Tuning a minibinder against a nuclear transport factor 2 family protein

The target is a nuclear transport factor 2 family protein from Cytophagales.

Target sequence: MKNSLLLASCLVLLTTTAWSQADDKQAINAVIKTLFDGMYEGDSSKVHSVFDESATMATVARNKMGEPVLRRESSMNGMLKAIGTPRKEKMTEEFWNVNIQLDGDFAQAWCDYAFYIDHTFSHCGVDAFQLYKTKDGWKIFHLADTRRKDGCNIPEEIKTKHSK

Starting binder sequence: REMTEDEFQEIVEMLVEQFGDDDSAESVARYWYYFFFFDDDDDDDDDDLEEFLEEVKEYLEEARR

Folding the sequences together gives this model.
Amino acid sequence: MKNSLLLASCLVLLTTTAWSQADDKQAINAVIKTLFDGMYEGDSSKVHSVFDESATMATVARNKMGEPVLRRESSMNGMLKAIGTPRKEKMTEEFWNVNIQLDGDFAQAWCDYAFYIDHTFSHCGVDAFQLYKTKDGWKIFHLADTRRKDGCNIPEEIKTKHSK
Amino acid sequence: REMTEDEFQEIVEMLVEQFGDDDSAESVARYWYYFFFFDDDDDDDDDDLEEFLEEVKEYLEEARR
Repeated sequence: MKNSLLLASCLVLLTTTAWSQADDKQAINAVIKTLFDGMYEGDSSKVHSVFDESATMATVARNKMGEPVLRRESSMNGMLKAIGTPRKEKMTEEFWNVNIQLDGDFAQAWCDYAFYIDHTFSHCGVDAFQLYKTKDGWKIFHLADTRRKDGCNIPEEIKTKHSK
Repeated sequence: REMTEDEFQEIVEMLVEQFGDDDSAESVARYWYYFFFFDDDDDDDDDDLEEFLEEVKEYLEEARR
């Protein structure tokens, strides 16, 4: 008479679902998209939802004399108010070449971007994000950008989207 | 591109209407300048932004009297 083999080990079922690196990168990419969707929609609550409440921002650009300029914002309040205040123009930030580096609950994201007012090209550059992982998902705690008008290397699909 | 007098007036009137404090209004004005006017790169620099913000500040002070 053969015996039934009962493999009664259920310990594997108690493993926690940890964020995988691929899951974290997907979540961070969704954070970036949510930010830019909120800007387009004028939805300051959507934009706010992806930032740490004490997040900071900076911009590095050149003035017309070719000198580097650093602008800093110590809070999100001005940007959130500006996004949430109605205007007729739509702000579209297209982004590509997203590169994400993870170290546990810390991440950096780097992407190219092009900014359009309605469908008129305004400027391009890099967006650089620093994020940390919370119980409510990844939050941006610092966002830096650069600004320029040439050397953008905008993908053809994006150019076509904004052409007449 | 250059901001017209009518555009400036519309901006500052909306800022007075929307915000009860000058710091919030100036912060919004800064971001609107960055979004809509700062990229006028032929002859612009940070002095144009600072001139705009000073004009906004003066308007808000007069409106509060």

Every structure and binding outcome here is computed rather than measured.

Problem: The starting binder, our current lead, has no reliable placement on the target, so its contacts are unknown. Would you expect the loop mutations F19R and D44L, with R30H in helix 2 and D46F in helix 3, to destabilise the complex?

Solution: Yes, the complex is predicted to be less stable. The binder's placement stays uncertain, so no contact explains why.

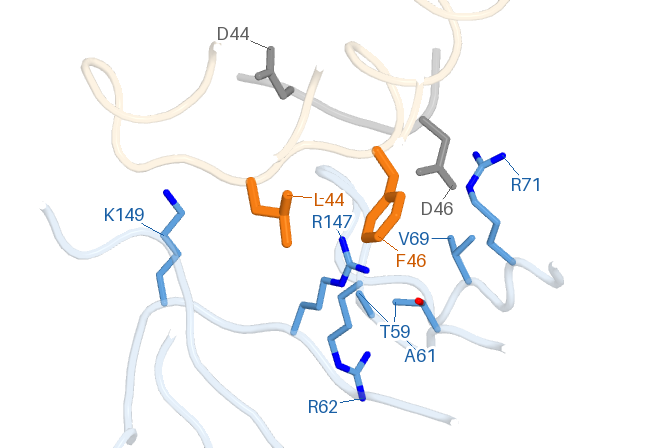
Binder mutations D46F and D44L near target R62, R71 and R147, with old side chains gray, new ones orange and target residues blue. Only one of the repeated predictions is pictured each time, with dashes for its possible hydrogen bonds; a bond that most other predictions lack is treated as absent in the text.

Problem: Could V12A in helix 1, with D40P in a loop, weaken the interaction?

Solution: Yes, the prediction is weaker. Alanine removes bulk and proline restricts the backbone, but neither can be singled out.

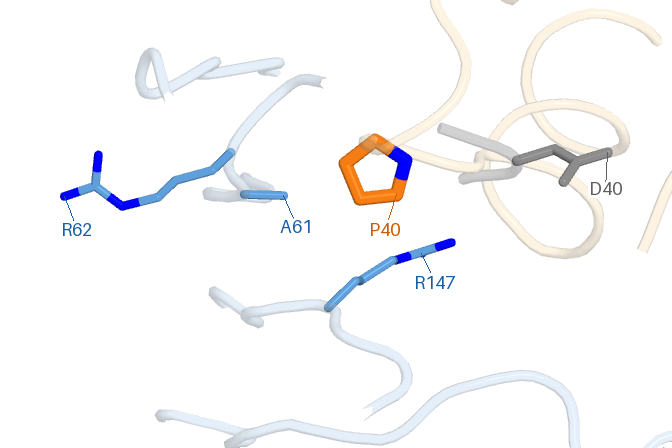
D40P near target A61, R62 and R147, with the old binder overlaid on the new pose.

Problem: Any binding penalty from R30L and F36Y, which remove a charge and add a hydroxyl on helix 2?

Solution: Yes, a predicted penalty, again with no dependable contacts to interpret.

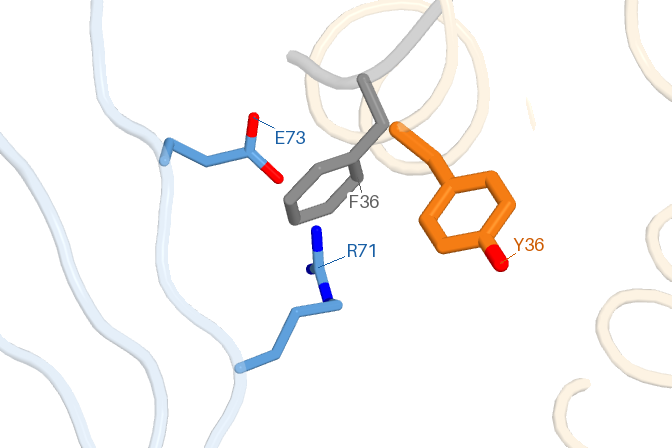
F36Y near target R71 and E73, with the old binder overlaid on the new pose.

Problem: Would I11W, in helix 1, be preferred over the current lead?

Solution: No, the lead is expected to bind better. The large ring does not settle the binder into a defined site.

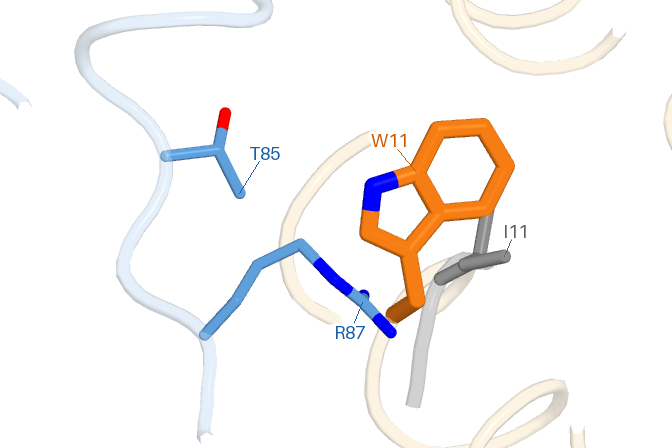
I11W near target T85 and R87, with the old binder overlaid on the new pose.

Problem: Is the loop mutation D45E, which lengthens an acidic side chain, worth pursuing?

Solution: No, its predicted binding is worse, for no visible structural reason.

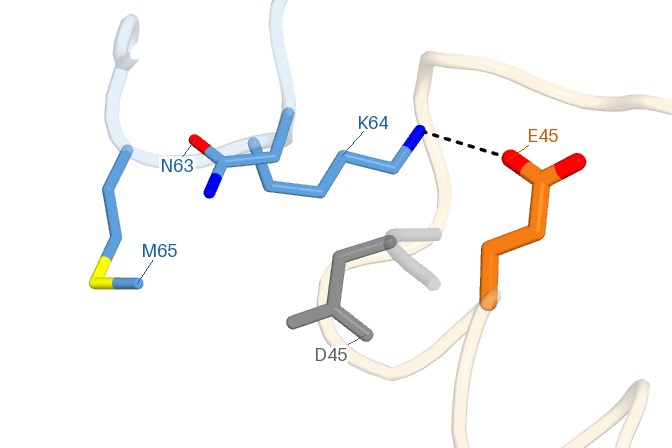
D45E near target N63, K64 and M65.

Problem: Would you expect R30N, a shorter, neutral residue in helix 2, to destabilise the complex?

Solution: Yes, modelled stability falls. Asparagine suits helices poorly, though the contacts are too uncertain to establish a cause.

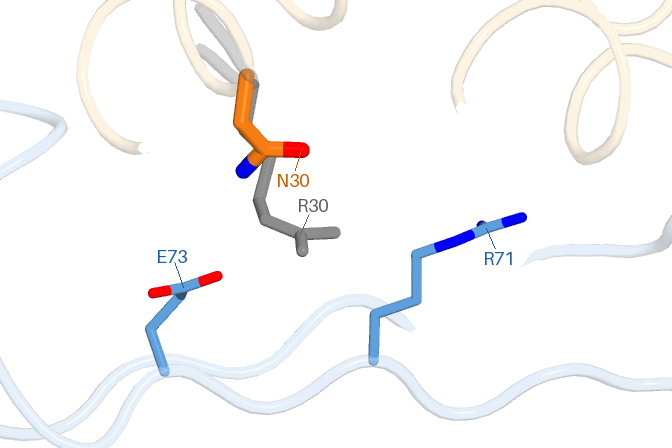
R30N near target R71 and E73.

Problem: Could reversing that charge with R30E, alongside E50N in helix 3, weaken the interaction?

Solution: Yes, it is predicted to weaken, and the starting binder remains the lead. Every design replacing binder R30 so far has fared worse, but only R30N tests that position alone.

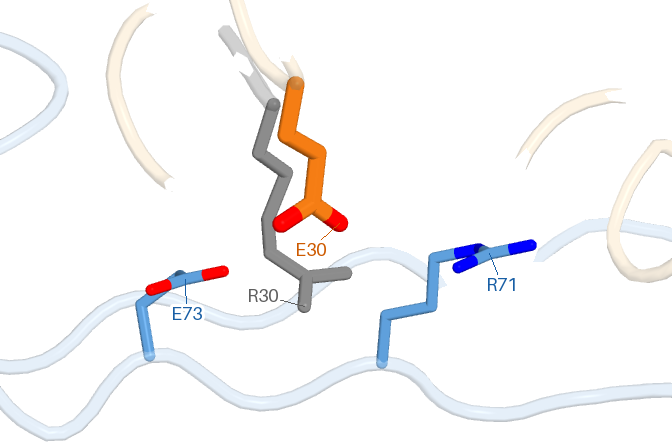
R30E near target R71 and E73.

Problem: Any binding penalty from M14I and V16L in helix 1, combined with F35Q and F36L in helix 2?

Solution: None; it's a large predicted bonus, and this becomes the current lead. The binder now has a well-defined position. Its L36 rests against target M91 and I117, while its Q35 lies on target F115 and hydrogen bonds to R147. Binder I14 grazes target T85, P86 and R87, and binder L16 makes no lasting contact. Trading two bulky rings for leucine and a polar neighbour may suit this hydrophobic patch with charged edges, but the four mutations share the credit.

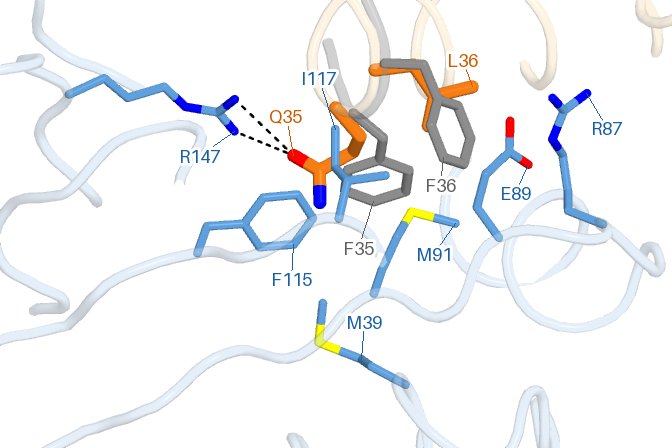
F35Q and F36L near target M91, F115, I117 and R147.

Problem: Binder I11 brushes target R87, and binder S24, in helix 2, touches and hydrogen bonds to target K81. Would I11T with S24D be preferred over the current lead?

Solution: Yes, predicted binding improves, and both are kept. T11 hydrogen bonds to target R87, D24 forms a salt bridge with target K81, and binder L36 now also meets R87. Giving both positive side chains suitable polar partners probably helps.

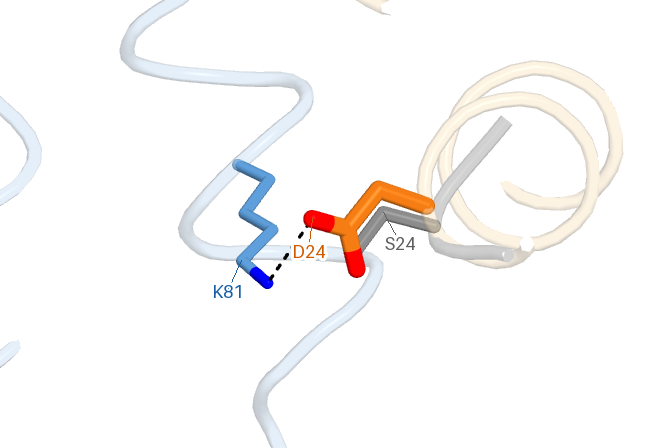
S24D beside target K81.

Problem: In helix 2, Y34 leans on target R71 and Q35 on target F115. Both hydrogen bond to target R147, in Y34's case through the backbone. Is Y34M with Q35E worth pursuing?

Solution: Not for binding; the prediction is about the same, so the lead stands. M34 keeps the backbone bond and E35 forms a salt bridge with R147, perhaps offsetting the lost packing against R71 and F115.

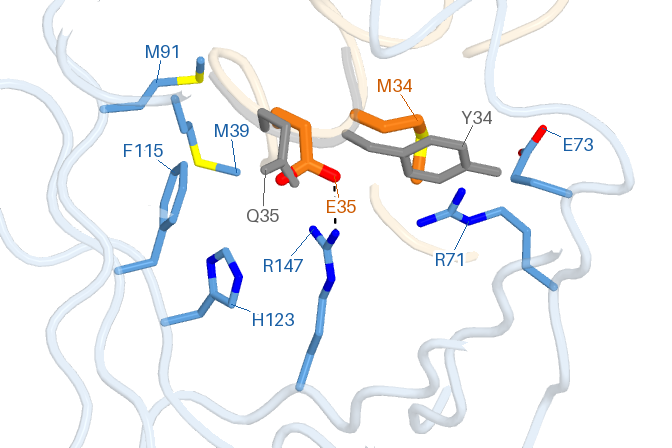
Q35E and Y34M near target R71, F115 and R147.

Problem: Q18, in helix 1, sits against target T85. Would you expect Q18H to destabilise the complex?

Solution: No, the complex is predicted to be more stable, and H18 joins the lead. It covers both target T85 and P86, suggesting that a flat ring fits this loop better than a flexible amide. Binder D24 also gains a hydrogen bond to target N77.

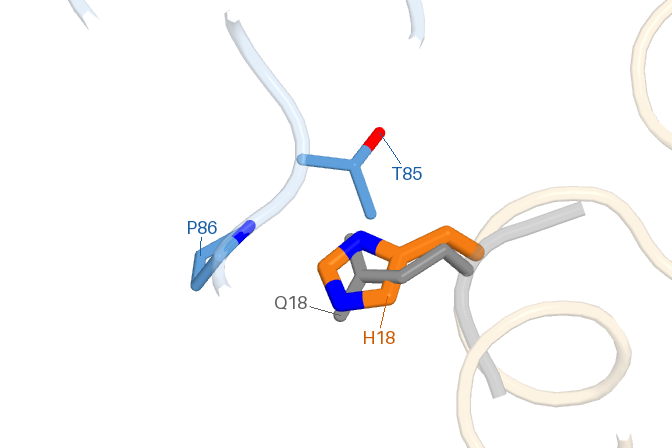
Q18H beside target T85 and P86.

Problem: S27, in helix 2, only skims target G78. Could S27A weaken the interaction?

Solution: Unlikely; computed binding stays similar, and the lead is unchanged. A27 just reaches target N77 and G78, so the hydroxyl seems to matter little.

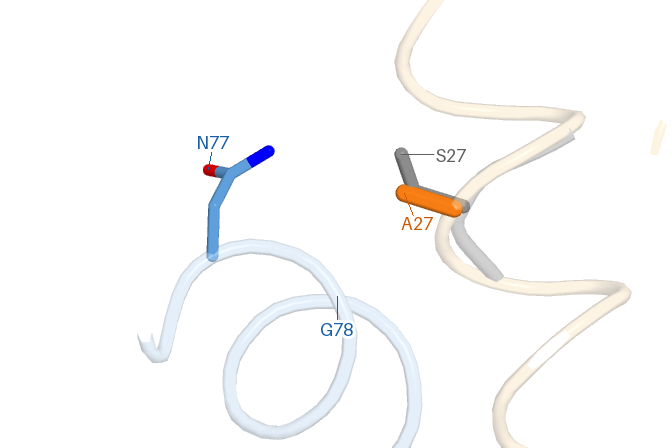
S27A near target N77 and G78.

Problem: The binder's loop residue D40 lies against target K149 and forms a salt bridge with it. Any binding penalty from D40P alone?

Solution: None predicted, and no bonus either, so it is set aside. P40 still touches K149, while binder D39 takes over the salt bridge, which may explain the even trade.

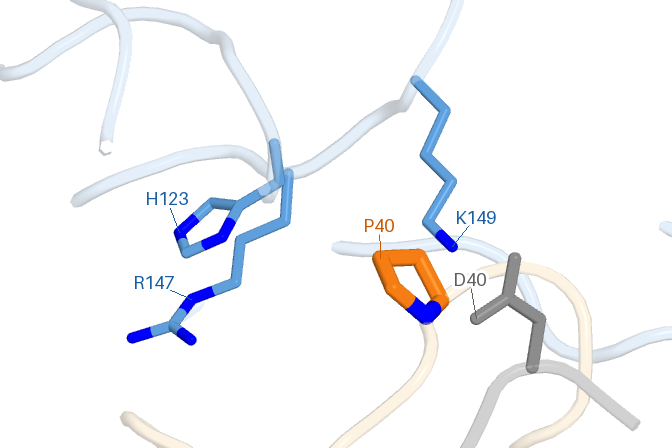
D40P near target H123, R147 and K149, with the old binder overlaid on the new pose.

Problem: Binder Y34 rests on target R71, and the loop residue D43 grazes target K64. Would Y34E with D43P be preferred over the current lead?

Solution: No; neither design is expected to bind better, so the lead stays. E34 keeps its backbone bond, and both it and binder D46 form salt bridges with R71. However, E34 sits near the target's negative E73, binder I14 loses its packing with target R87, and binder Q35 loses its bond to target R147. These effects plausibly cancel. P43 still only grazes K64.

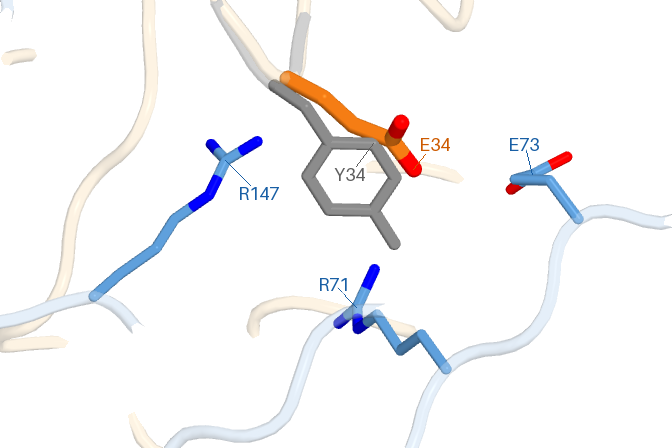
Y34E near target R71, E73 and R147.

Problem: The loop residue F19 contacts target K81 and T85, while Y31, in helix 2, contacts target M79 and A82. Binder D40 pairs with target K149, and binder D43 brushes target K64. Is combining F19V, Y31F, D40P and D43P worth pursuing?

Solution: Yes, it is predicted to bind better, and all four carry forward. F31 adds target M91 to its contacts, P40 nestles against target H123, R147, R148 and K149, and P43 meets target N63. Binder D39 and D48 form salt bridges with target K149 and K64 respectively, and binder D41 also touches K149. Meanwhile, V19 only skims target T85, and binder H18 loses its packing there.

Dropping the hydroxyl may suit the target's methionines, and the prolines may stiffen the loop into a matching shape. Neither proline brought a gain in earlier designs, so any benefit probably depends on context.

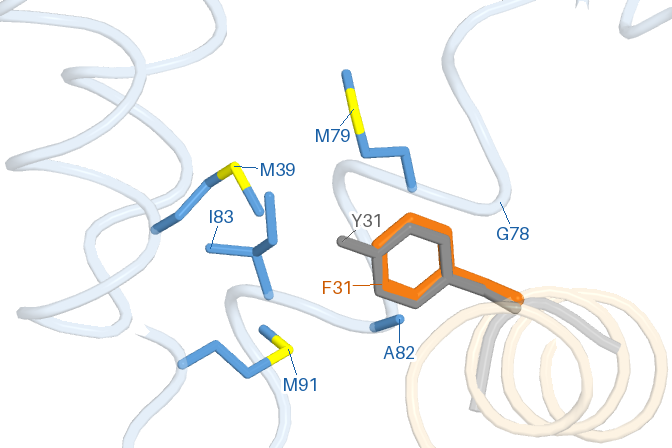
Y31F near target M79, A82 and M91.

Problem: In helix 2, E26 has no consistent target contact, and S27 lightly touches target G78. Would you expect E26I with S27A to destabilise the complex?

Solution: No, modelled stability rises, making this the current lead. Neither position gains a contact, although binder P43 now presses against target K64. Since S27A alone was neutral earlier, E26I or the pairing may act indirectly; the contacts do not show how.

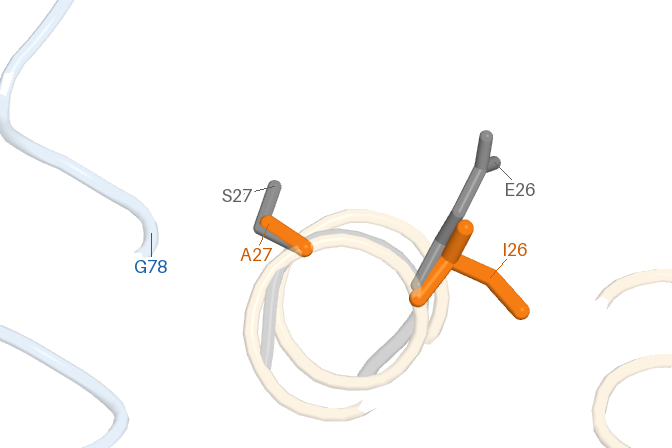
S27A and E26I with target G78.

Problem: In helix 2, D24 pairs with target K81 and A27 skims target G78. In the following loop, F37 brushes target R87, and P40 lies against target H123 and R147 through K149. Could D24F, A27G, F37V and P40A weaken the interaction?

Solution: Yes, predicted binding is far weaker, and the lead stays. The binder no longer has a reliable position. Losing the salt bridge, loosening the helix with glycine and freeing the loop from proline are all plausible causes that this design cannot separate.

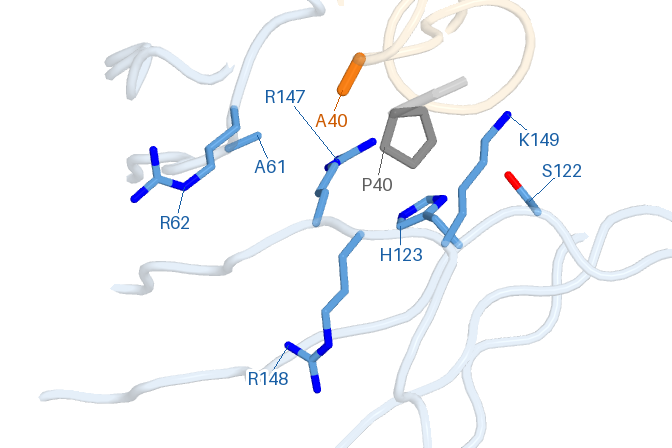
P40A near target H123, R147, R148 and K149.

Problem: Binder F31 sits on target M79, A82 and M91. In the loop, D39 and D41 engage target K149, and D44 grazes target K64. Any binding penalty from F31D, D39G, D41N and D44E?

Solution: Yes, a large predicted penalty, so none is kept. D31 retains only A82, and G39 gives up the salt bridge. N41 just brushes target R62 through K64, while E44 reaches target R71. Binder W32 and F38 also lose their packing with target A82 and R147 respectively. Putting a charge on a hydrophobic patch is probably costly, though the loop changes may contribute.

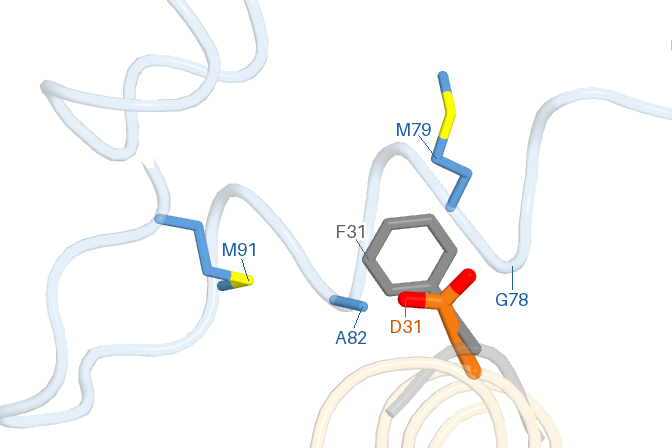
F31D near target M79, A82 and M91.

Problem: In helix 2, V28 contacts target K81 and A82, R30 skims target E73, and L36 fits against target R87, M91 and I117. The loop residue D45 grazes target K64. Would V28M, R30Y, L36I and D45W be preferred over the current lead?

Solution: No, the lead is predicted to bind far better. M28 extends to target G78 and T85, Y30 brushes target R71 through E73, and W45 meets target A61 and R71 while hydrogen bonding to the R62 backbone. Yet I36 loses I117. Binder F31 trades target M91 for I83, and binder H18 and P43 lose target P86 and N63 respectively. Added bulk and altered branching may shift the binder out of its fit, despite the new contacts.

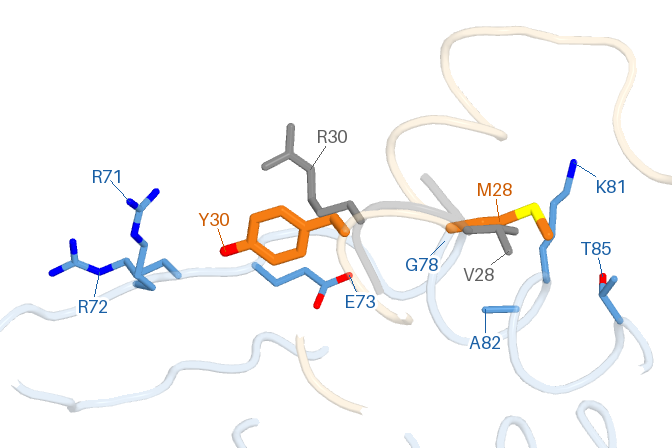
V28M and R30Y near target R71, E73, K81 and A82.

The best design overall is the lead that gained E26I and S27A. It also carries I11T, M14I, V16L, Q18H, F19V, S24D, Y31F, F35Q, F36L, D40P and D43P, and is predicted to bind far better than the start.

Final binder sequence: REMTEDEFQETVEILLEHVGDDDDAIAVARFWYYQLFFDPDDPDDDDDLEEFLEEVKEYLEEARR

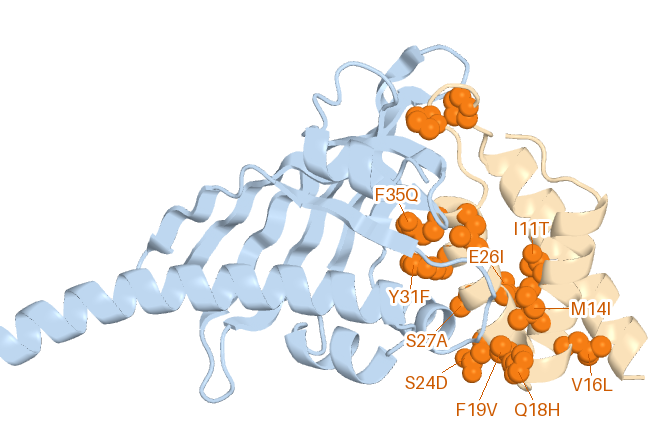
The final complex, with the target pale blue, the binder pale orange and side chains that differ from the start as orange spheres.

The predictions favor a hydrophobic face on helix 2, with binder V28, F31, W32 and L36 covering target M79, A82, M91 and I117. Around it, they favor polar or acidic partners for positive residues: binder T11 for target R87, and binder E10, D24, D39 and D48 for target K88, K81, K149 and K64 respectively. Binder H18 supplies a ring for target P86, while binder position 34 keeps its backbone bond to target R147 with each side chain tried. In the favored loop, P40 lies against target H123 and R147 through K149, and P43 against target N63 and K64.

The warnings come from combined mutations, so they are less specific. The predictions disfavor designs that put a charge at binder position 31, strip the acids from 24 or 39 while adding flexibility, or crowd and reshape the helix around 28 and 36.